Student: How does the starting antibody Fv sit on its target, an acylphosphatase from Bdellovibrionota?

Target: MLQMTLIIKGKVQRVGFRYSVVDFVHSEKLPIVGHVRNMPDGSVHVIAQGDIEALKELHRFCTKGPPRAEVREVEQDLIQINKAEFSDFVVLAD

Starting design: VH: QVQLVQSGAEVKKPGASVKVSCKASGYTDTDYFINWVRQAPGQGLEWIGVILMEDGLKWLDQKFKDRVTITVDKSTSTAYMELSSLRSEDTAVYYCARFLSRTHYLDYWGQGTLVTVSS VL: EIVLTQSPATLSLSPGERATLSCRASESLLKNGKNLLNWFQQKPGQPPKLLIHAASTLFSGVPSRFSGSGSGTDFTLTISSLEPEDFAVYFCQQSKDSALTFGGGTKVEIK

Folding the sequences together gives this model.
């Protein structure tokens, strides 16, 4: 099992980004747990735990974002973990 | 025809670094992973890590995390693996292999790159 | 880490004989209805070649004398009648975990 950390930079806050990520995970029924949140520096941060098939799809979505977003850069880091540390995939409040 | 062609054999001293390349040809698609696997003389196969050609999504085995860097150049369809702080036990043939994540198998392998670490 | 244990280490047989190679996983390799276990052949000086994927599915171009079976933790590669080109080392490999692992190999050698 992997944990993926994404730092999404660009015009990505106040464009529905966080909610579109959660909607994507749930509507595509991706077996991913974790969260998405806005950061004070204007970026969006994602913590996602799951298998590589699901994480690949989430990463691909985040490189594009919802229609009103302008994604300039996505920094990514993956680490191996023993088990899931979250129970659902949710938006975290600012 | 699908092909993975690796860079040539290398001889290195302990403490040096080596960078092995793996060029893919005959592919029209970048939605595949390149795995790095090594085989010491007379030994089994050891997985090092993997990288997605399309966008560089990657992860490594924990034992290599501090010494291995893997990258891609999608404009040339080439993956790279760099191993630093070489030791004699790093002497091995280093392979790249294609992995299709939806099918879960390694279908095409490079010819291998012998890296010899000796003082 | 998923450990794969192959047995026997060496199998000494003659052409025309049946070969049976075993691979045991430290945990079930079943995921989404598939057993994520593959078999490879390797000859000296050559890279591994894929024979079987998903425990029992023959890879394109592999002769029908090769077959795979098993589920969960116990898997078998069978060569129904050994040809001269089949004397090689065989590895099992799992793709269930994010870190791929290989068995130690079974050498099939001529008696």
């Amino acid at each position: 099992m992997l944990q993926m950390t994404l730092i999404i930079k660009g015009k990505v806050q106040r464009v529905g980004f966080r909610y579109s990520v959660v909607d994507f995970v749930h509507s595509e029924k991706l077996p991913i747990v974790g969260h998405v949140r806005n950061m004070p520096d204007g970026s969006v941060h994602v913590i996602a735990q799951g298998d590589i098939e699901a994480l690949k799809e989430l990463h691909r979505f985040c490189t594009k974002g919802p229609p009103r977003a302008e994604v300039r850069e996505v920094e990514q880091d993956l680490i191996q973990i023993n088990k899931a540390e979250f129970s659902d995939f949710v938006v975290l409040a600012d | 025809q699908v092909q993975l062609v690796q860079s040539g054999a290398e001889v290195k001293k302990p403490g040096a670094s080596v960078k092995v390349s793996c060029k893919a040809s005959g592919y029209t698609d970048t939605d595949y992973f390149i795995n790095w696997v090594r085989q010491a003389p007379g030994q089994g196969l050891e997985w090092i890590g993997v990288i997605l050609m399309e966008d560089g999504l990657k992860w490594l085995d924990q034992k290599f995390k501090d010494r291995v860097t893997i990258t891609v150049d999608k404009s040339t369809s080439t993956a790279y693996m760099e191993l630093s702080s070489l030791r004699s036990e790093d002497t091995a043939v280093y392979y790249c292999a294609r992995f299709l994540s939806r099918t879960h198998y390694l279908d095409y392998w490079g010819q291998g790159t012998l890296v010899t670490v000796s003082s | 880490e998923i450990v794969l244990t192959q047995s026997p280490a060496t199998l000494s047989l003659s052409p025309g004989e049946r070969a049976t190679l075993s691979c045991r996983a430290s945990e079930s390799l079943l995921k989404n209805g598939k057993n994520l276990l593959n078999w490879f052949q390797q000859k000296p000086g050559q890279p591994p070649k894929l024979l079987i994927h998903a425990a029992s599915t023959l890879f394109s171009g592999v002769p029908s004398r090769f077959s795979g079976s098993g589920s969960g933790t116990d898997f078998t590669l069978t060569i129904s009648s050994l040809e001269p080109e089949d004397f090689a080392v065989y590895f099992c490999q799992q793709s269930k975990d994010s870190a791929l692992t290989f068995g130690g190999g079974t050498k099939v050698e001529i008696k």

Tutor: All structures and outcomes here are computed, not measured. Numbering runs sequentially along each chain; antibody residues are marked heavy or light, and the rest are the target's.

Heavy F33, L52, L57 and W59 cover a patch spanning the target's helix (I52, K56, H59) and strands (L2, Q76, L78). Heavy D31 forms salt bridges with target K56 and R60, and light K31 with target D51.

Student: What does light D97Q + A99N do? In CDR-L3, the old residues only graze target M1 and Q80, respectively.

Tutor: Predicted binding is much stronger, and this becomes the current lead. Both new residues rest against target Q80, which gains backbone hydrogen bonds with light S98 and N99. That anchoring probably outweighs heavy F33 losing target K56.

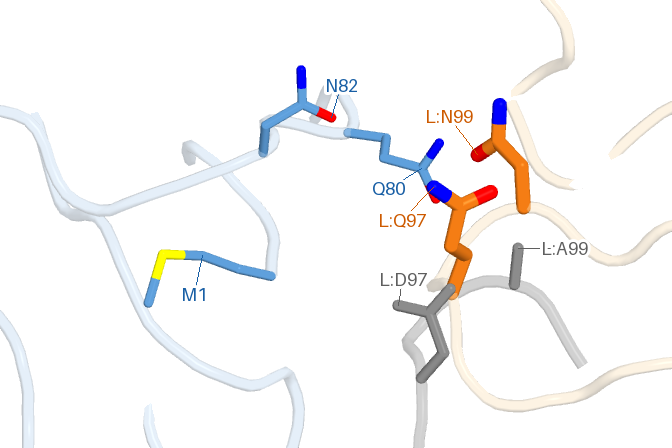
Light D97Q + A99N near target M1, Q80 and N82, with old side chains gray, new ones orange and target residues blue. Dashes in these pictures mark polar contacts in a single prediction; the description keeps to bonds found in a majority of the models.

Student: And heavy E54V + D55E? In CDR-H2, the first pairs with target R60 and the second hydrogen-bonds to target H59.

Tutor: The pair is predicted to be very damaging, and the antibody cannot be placed reliably. Losing the salt bridge may contribute.

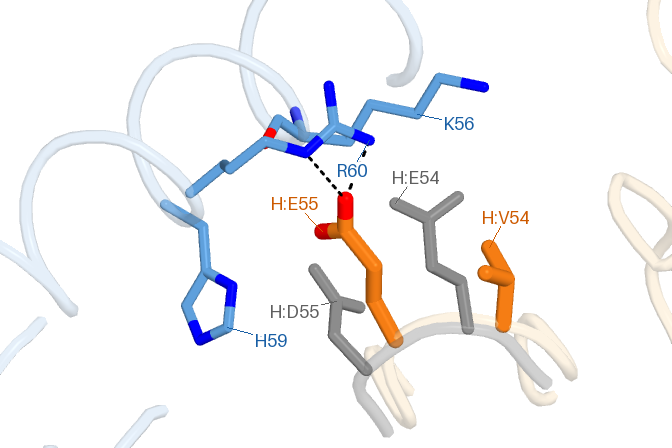
Heavy E54V + D55E near target K56, H59 and R60.

Student: Heavy K58 brushes target Q76 and L78, and heavy R102 brushes target E53. What about heavy K58L + R102H?

Tutor: Predicted binding is far weaker. Both replacements keep those faint contacts and polar bonds appear elsewhere, so the contacts don't explain it.

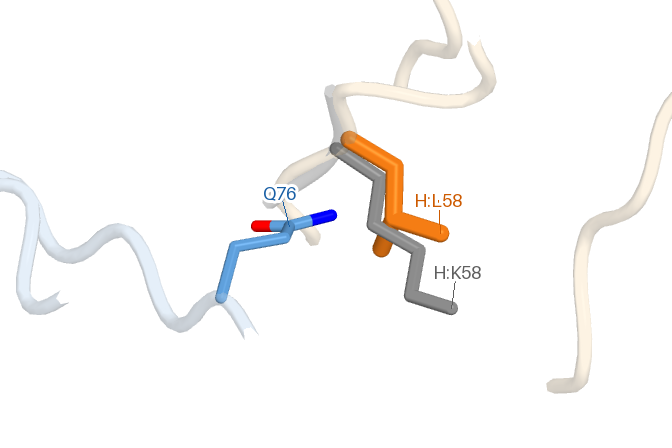
Heavy K58L beside target Q76.

Student: Heavy R102G + light N32D changes that arginine near target E53, plus a CDR-L1 residue with no steady contact. What happens?

Tutor: Predicted binding is improved, and both edits join the current lead. Heavy G102 makes a backbone hydrogen bond to target E53, and heavy S101 bonds to target K56. Glycine may let CDR-H3 settle, offsetting the like charges of light D32 and target D51, though neither edit is tested alone.

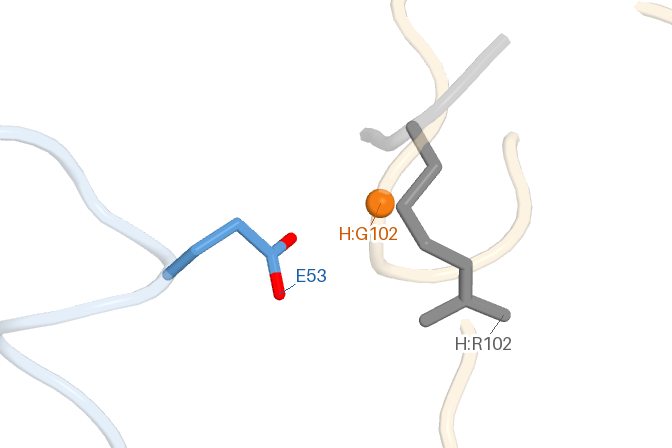
Heavy R102G beside target E53.

Student: How about heavy F33I + L57K? The phenylalanine lies against target I52, the leucine against target K56, H59 and Q76.

Tutor: Predicted binding is sharply reduced, with no dependable pose. Lysine may be repelled by target K56, and losing the ring could loosen the packing.

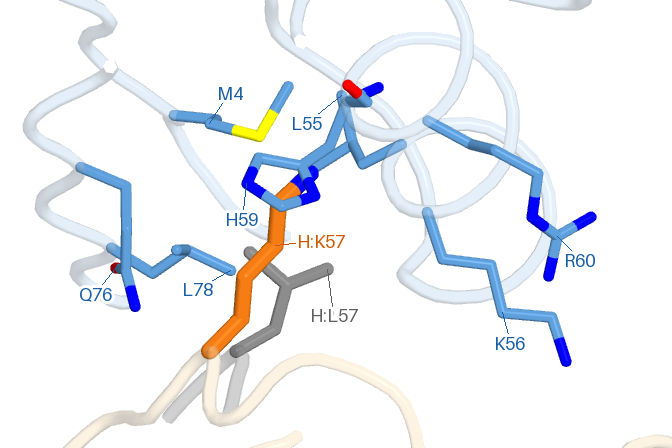
Heavy L57K, overlaid on the earlier pose, near target K56, H59, Q76 and L78.

Student: Heavy G56 bonds through its backbone to target Q76, and heavy W59 covers target L2, I52 and L78. What follows from heavy G56S + W59I?

Tutor: Much weaker predicted binding. Serine keeps the bond, but isoleucine misses target I52, and CDR-L3 loses its hydrogen bonds to target M1 and Q80. This nonpolar patch may need tryptophan's breadth.

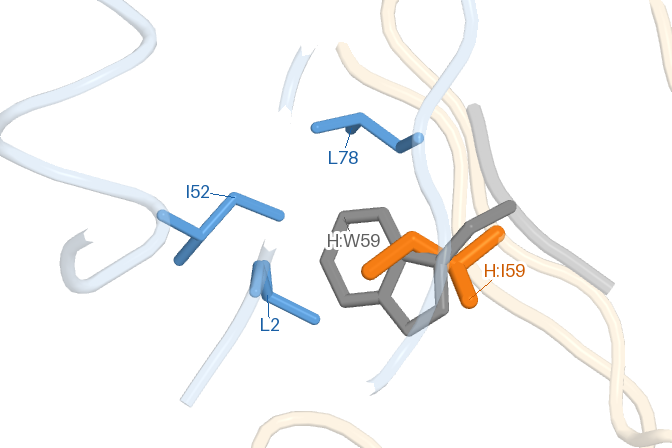
Heavy W59I near target L2, I52 and L78.

Student: And heavy L52I + L57D, where both leucines touch target K56?

Tutor: This trial is predicted to be highly damaging, leaving the pose uncertain. Burying aspartate's charge is plausibly costly, even near a lysine.

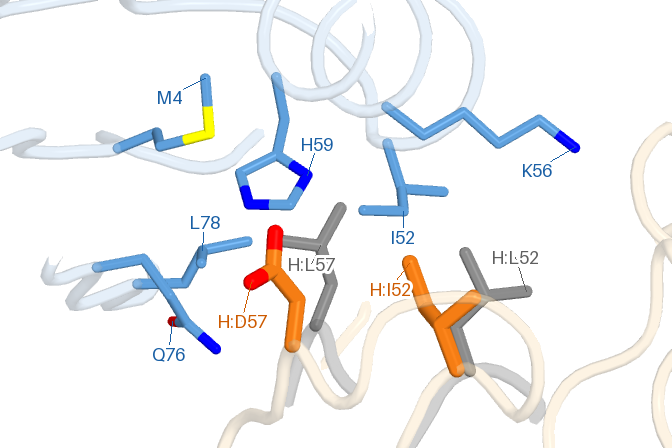
Heavy L52I + L57D, overlaid on the earlier pose, near target K56, H59 and L78.

Student: What of heavy S101T + light N99F? The serine hydrogen-bonds to target E53 and K56, and the asparagine holds target Q80.

Tutor: Predicted binding is reduced. Threonine merely leans on target K56, while phenylalanine moves to target L2. Packing seems a poor substitute for those hydrogen bonds.

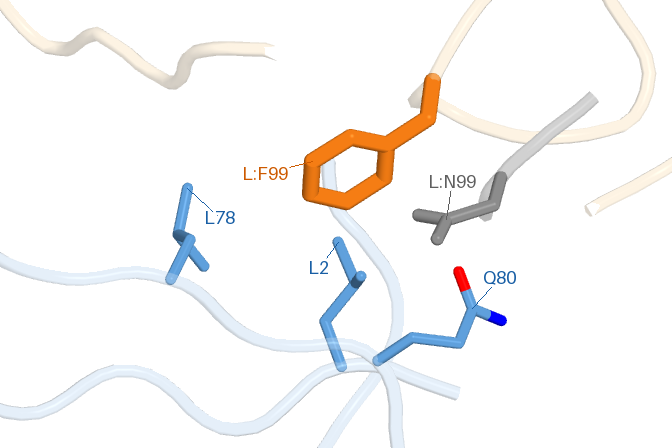
Light N99F near target L2, L78 and Q80.

Student: Suppose the pair is heavy K58S + light N99F, changing the lysine that skims target Q76 and L78 along with that partner of target Q80?

Tutor: Predicted binding is weaker. Phenylalanine touches target Q80, but both CDR-L3 backbone bonds to it disappear. The ring may unsettle that loop, though the heavy edit could share the blame.

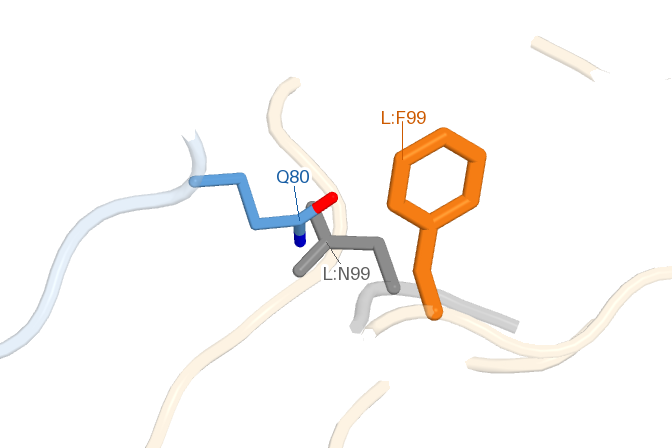
Light N99F beside target Q80.

Student: Heavy L57Q + K58E replaces that lysine and the leucine lying on target K56, H59 and Q76. How does it fare?

Tutor: Predicted binding is greatly reduced, and no trustworthy pose emerges. Glutamine may be too polar for the leucine's site, but the neighboring charge reversal could also matter.

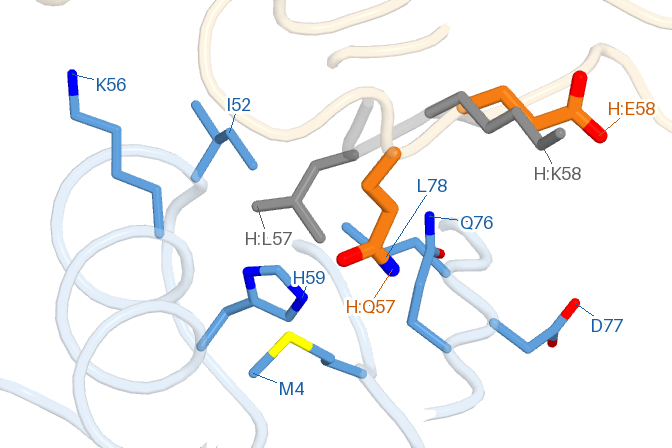
Heavy L57Q + K58E, overlaid on the earlier pose, near target K56, H59, Q76 and L78.

Student: And light S98M + N99L? Both old residues bond to target Q80, and the serine also engages target M1 and L2.

Tutor: They are predicted to be strongly damaging together. Methionine reaches target L2 and I52, but leucine finds no steady partner. The hydrogen bonds vanish, as does light K31's salt bridge, probably costing more than the extra packing returns.

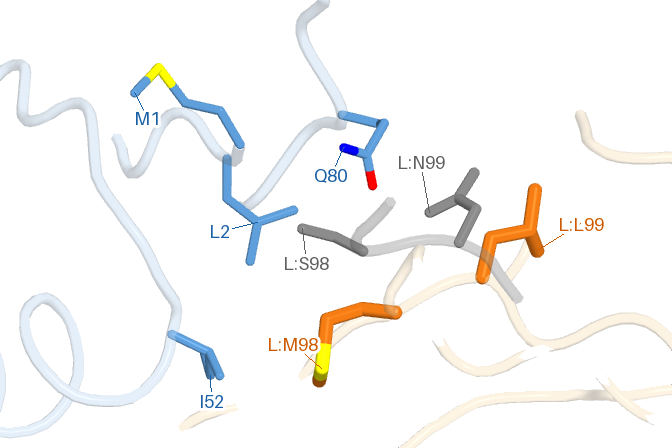
Light S98M + N99L near target M1, L2, I52 and Q80.

Student: What about heavy D55N + L57I? Both old residues contact target H59, the aspartate with a hydrogen bond.

Tutor: Predicted binding is much weaker. Their contacts survive and isoleucine adds target L78, but heavy L52 loses target K56 and light S98 its bond to target M1. Lost charge or altered branching may matter; the contacts give no clear answer.

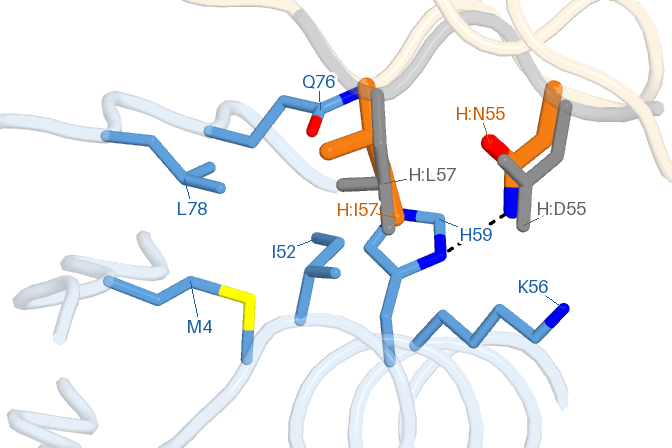
Heavy D55N + L57I near target K56, H59, Q76 and L78.

Student: Heavy L52 rests on target K56, while heavy F99 has no lasting contact. What does heavy L52H + F99K do?

Tutor: It is predicted to be advantageous and becomes the current lead. Histidine stays against target K56, lysine just reaches target E53, and heavy L57 gains target L78. A positive charge near the glutamate may help, but the edits' effects cannot be separated.

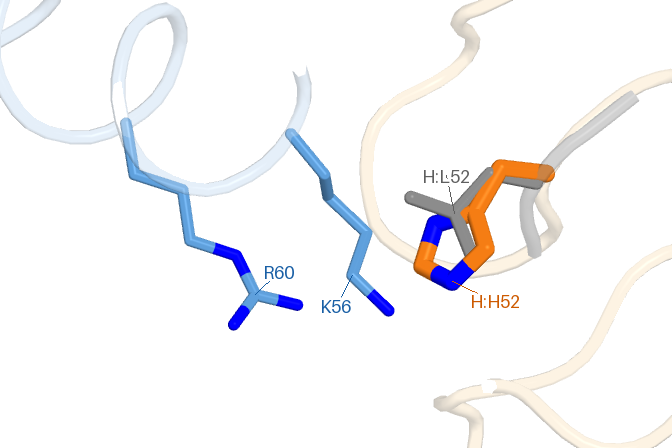
Heavy L52H near target K56 and R60.

Student: And heavy L57Q + S101K? The leucine now touches target K56, H59, Q76 and L78, and the serine bonds to target K56.

Tutor: Predicted binding is far weaker, without a credible pose. Likely causes are lost nonpolar packing and a positive charge facing target K56.

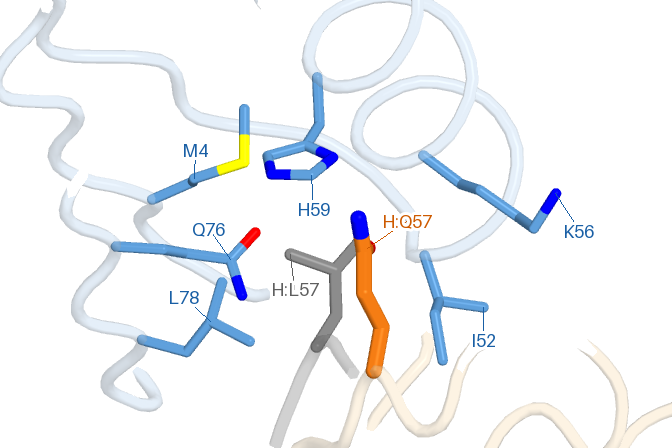
Heavy L57Q near target K56, H59, Q76 and L78.

Student: What if heavy L57G + S101H replaces those same two residues?

Tutor: That is predicted to be severely damaging, and the placement is again unreliable. Glycine presumably leaves a hollow, while histidine may crowd target K56.

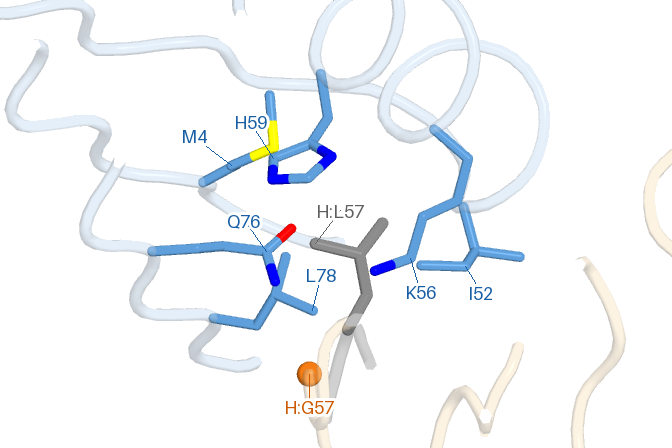
Heavy L57G near target K56, H59, Q76 and L78.

Student: Which design is best overall?

Tutor: The current lead, carrying heavy L52H + F99K + R102G and light N32D + D97Q + A99N. Its predicted binding is much stronger than the starting design's, and its interface is modelled with confidence.

Final design: VH: QVQLVQSGAEVKKPGASVKVSCKASGYTDTDYFINWVRQAPGQGLEWIGVIHMEDGLKWLDQKFKDRVTITVDKSTSTAYMELSSLRSEDTAVYYCARKLSGTHYLDYWGQGTLVTVSS VL: EIVLTQSPATLSLSPGERATLSCRASESLLKDGKNLLNWFQQKPGQPPKLLIHAASTLFSGVPSRFSGSGSGTDFTLTISSLEPEDFAVYFCQQSKQSNLTFGGGTKVEIK

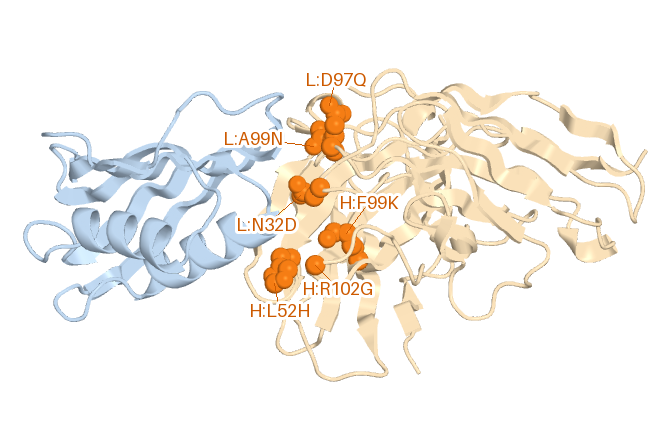
The final complex, with the target pale blue, the binder pale orange and changed side chains as orange spheres.

Student: So what does this target want from a binder?

Tutor: The predictions favor a nonpolar center: leucine at heavy 57 against target K56, H59, Q76 and L78, and aromatic heavy F33 and W59 over target I52. Around it they favor complementary charges, with heavy D31 and D55 facing target R60 and light K31 facing target D51. Small heavy S101 and G102 hydrogen-bond to the helix, while polar light Q97, S98 and N99 hold target Q80.

They argue against replacing heavy L57, shrinking heavy W59, removing CDR-H2's acidic side chains, enlarging heavy S101, or putting bulky nonpolar residues at light 98 and 99. Because the edits come in pairs, each single-position preference remains an inference.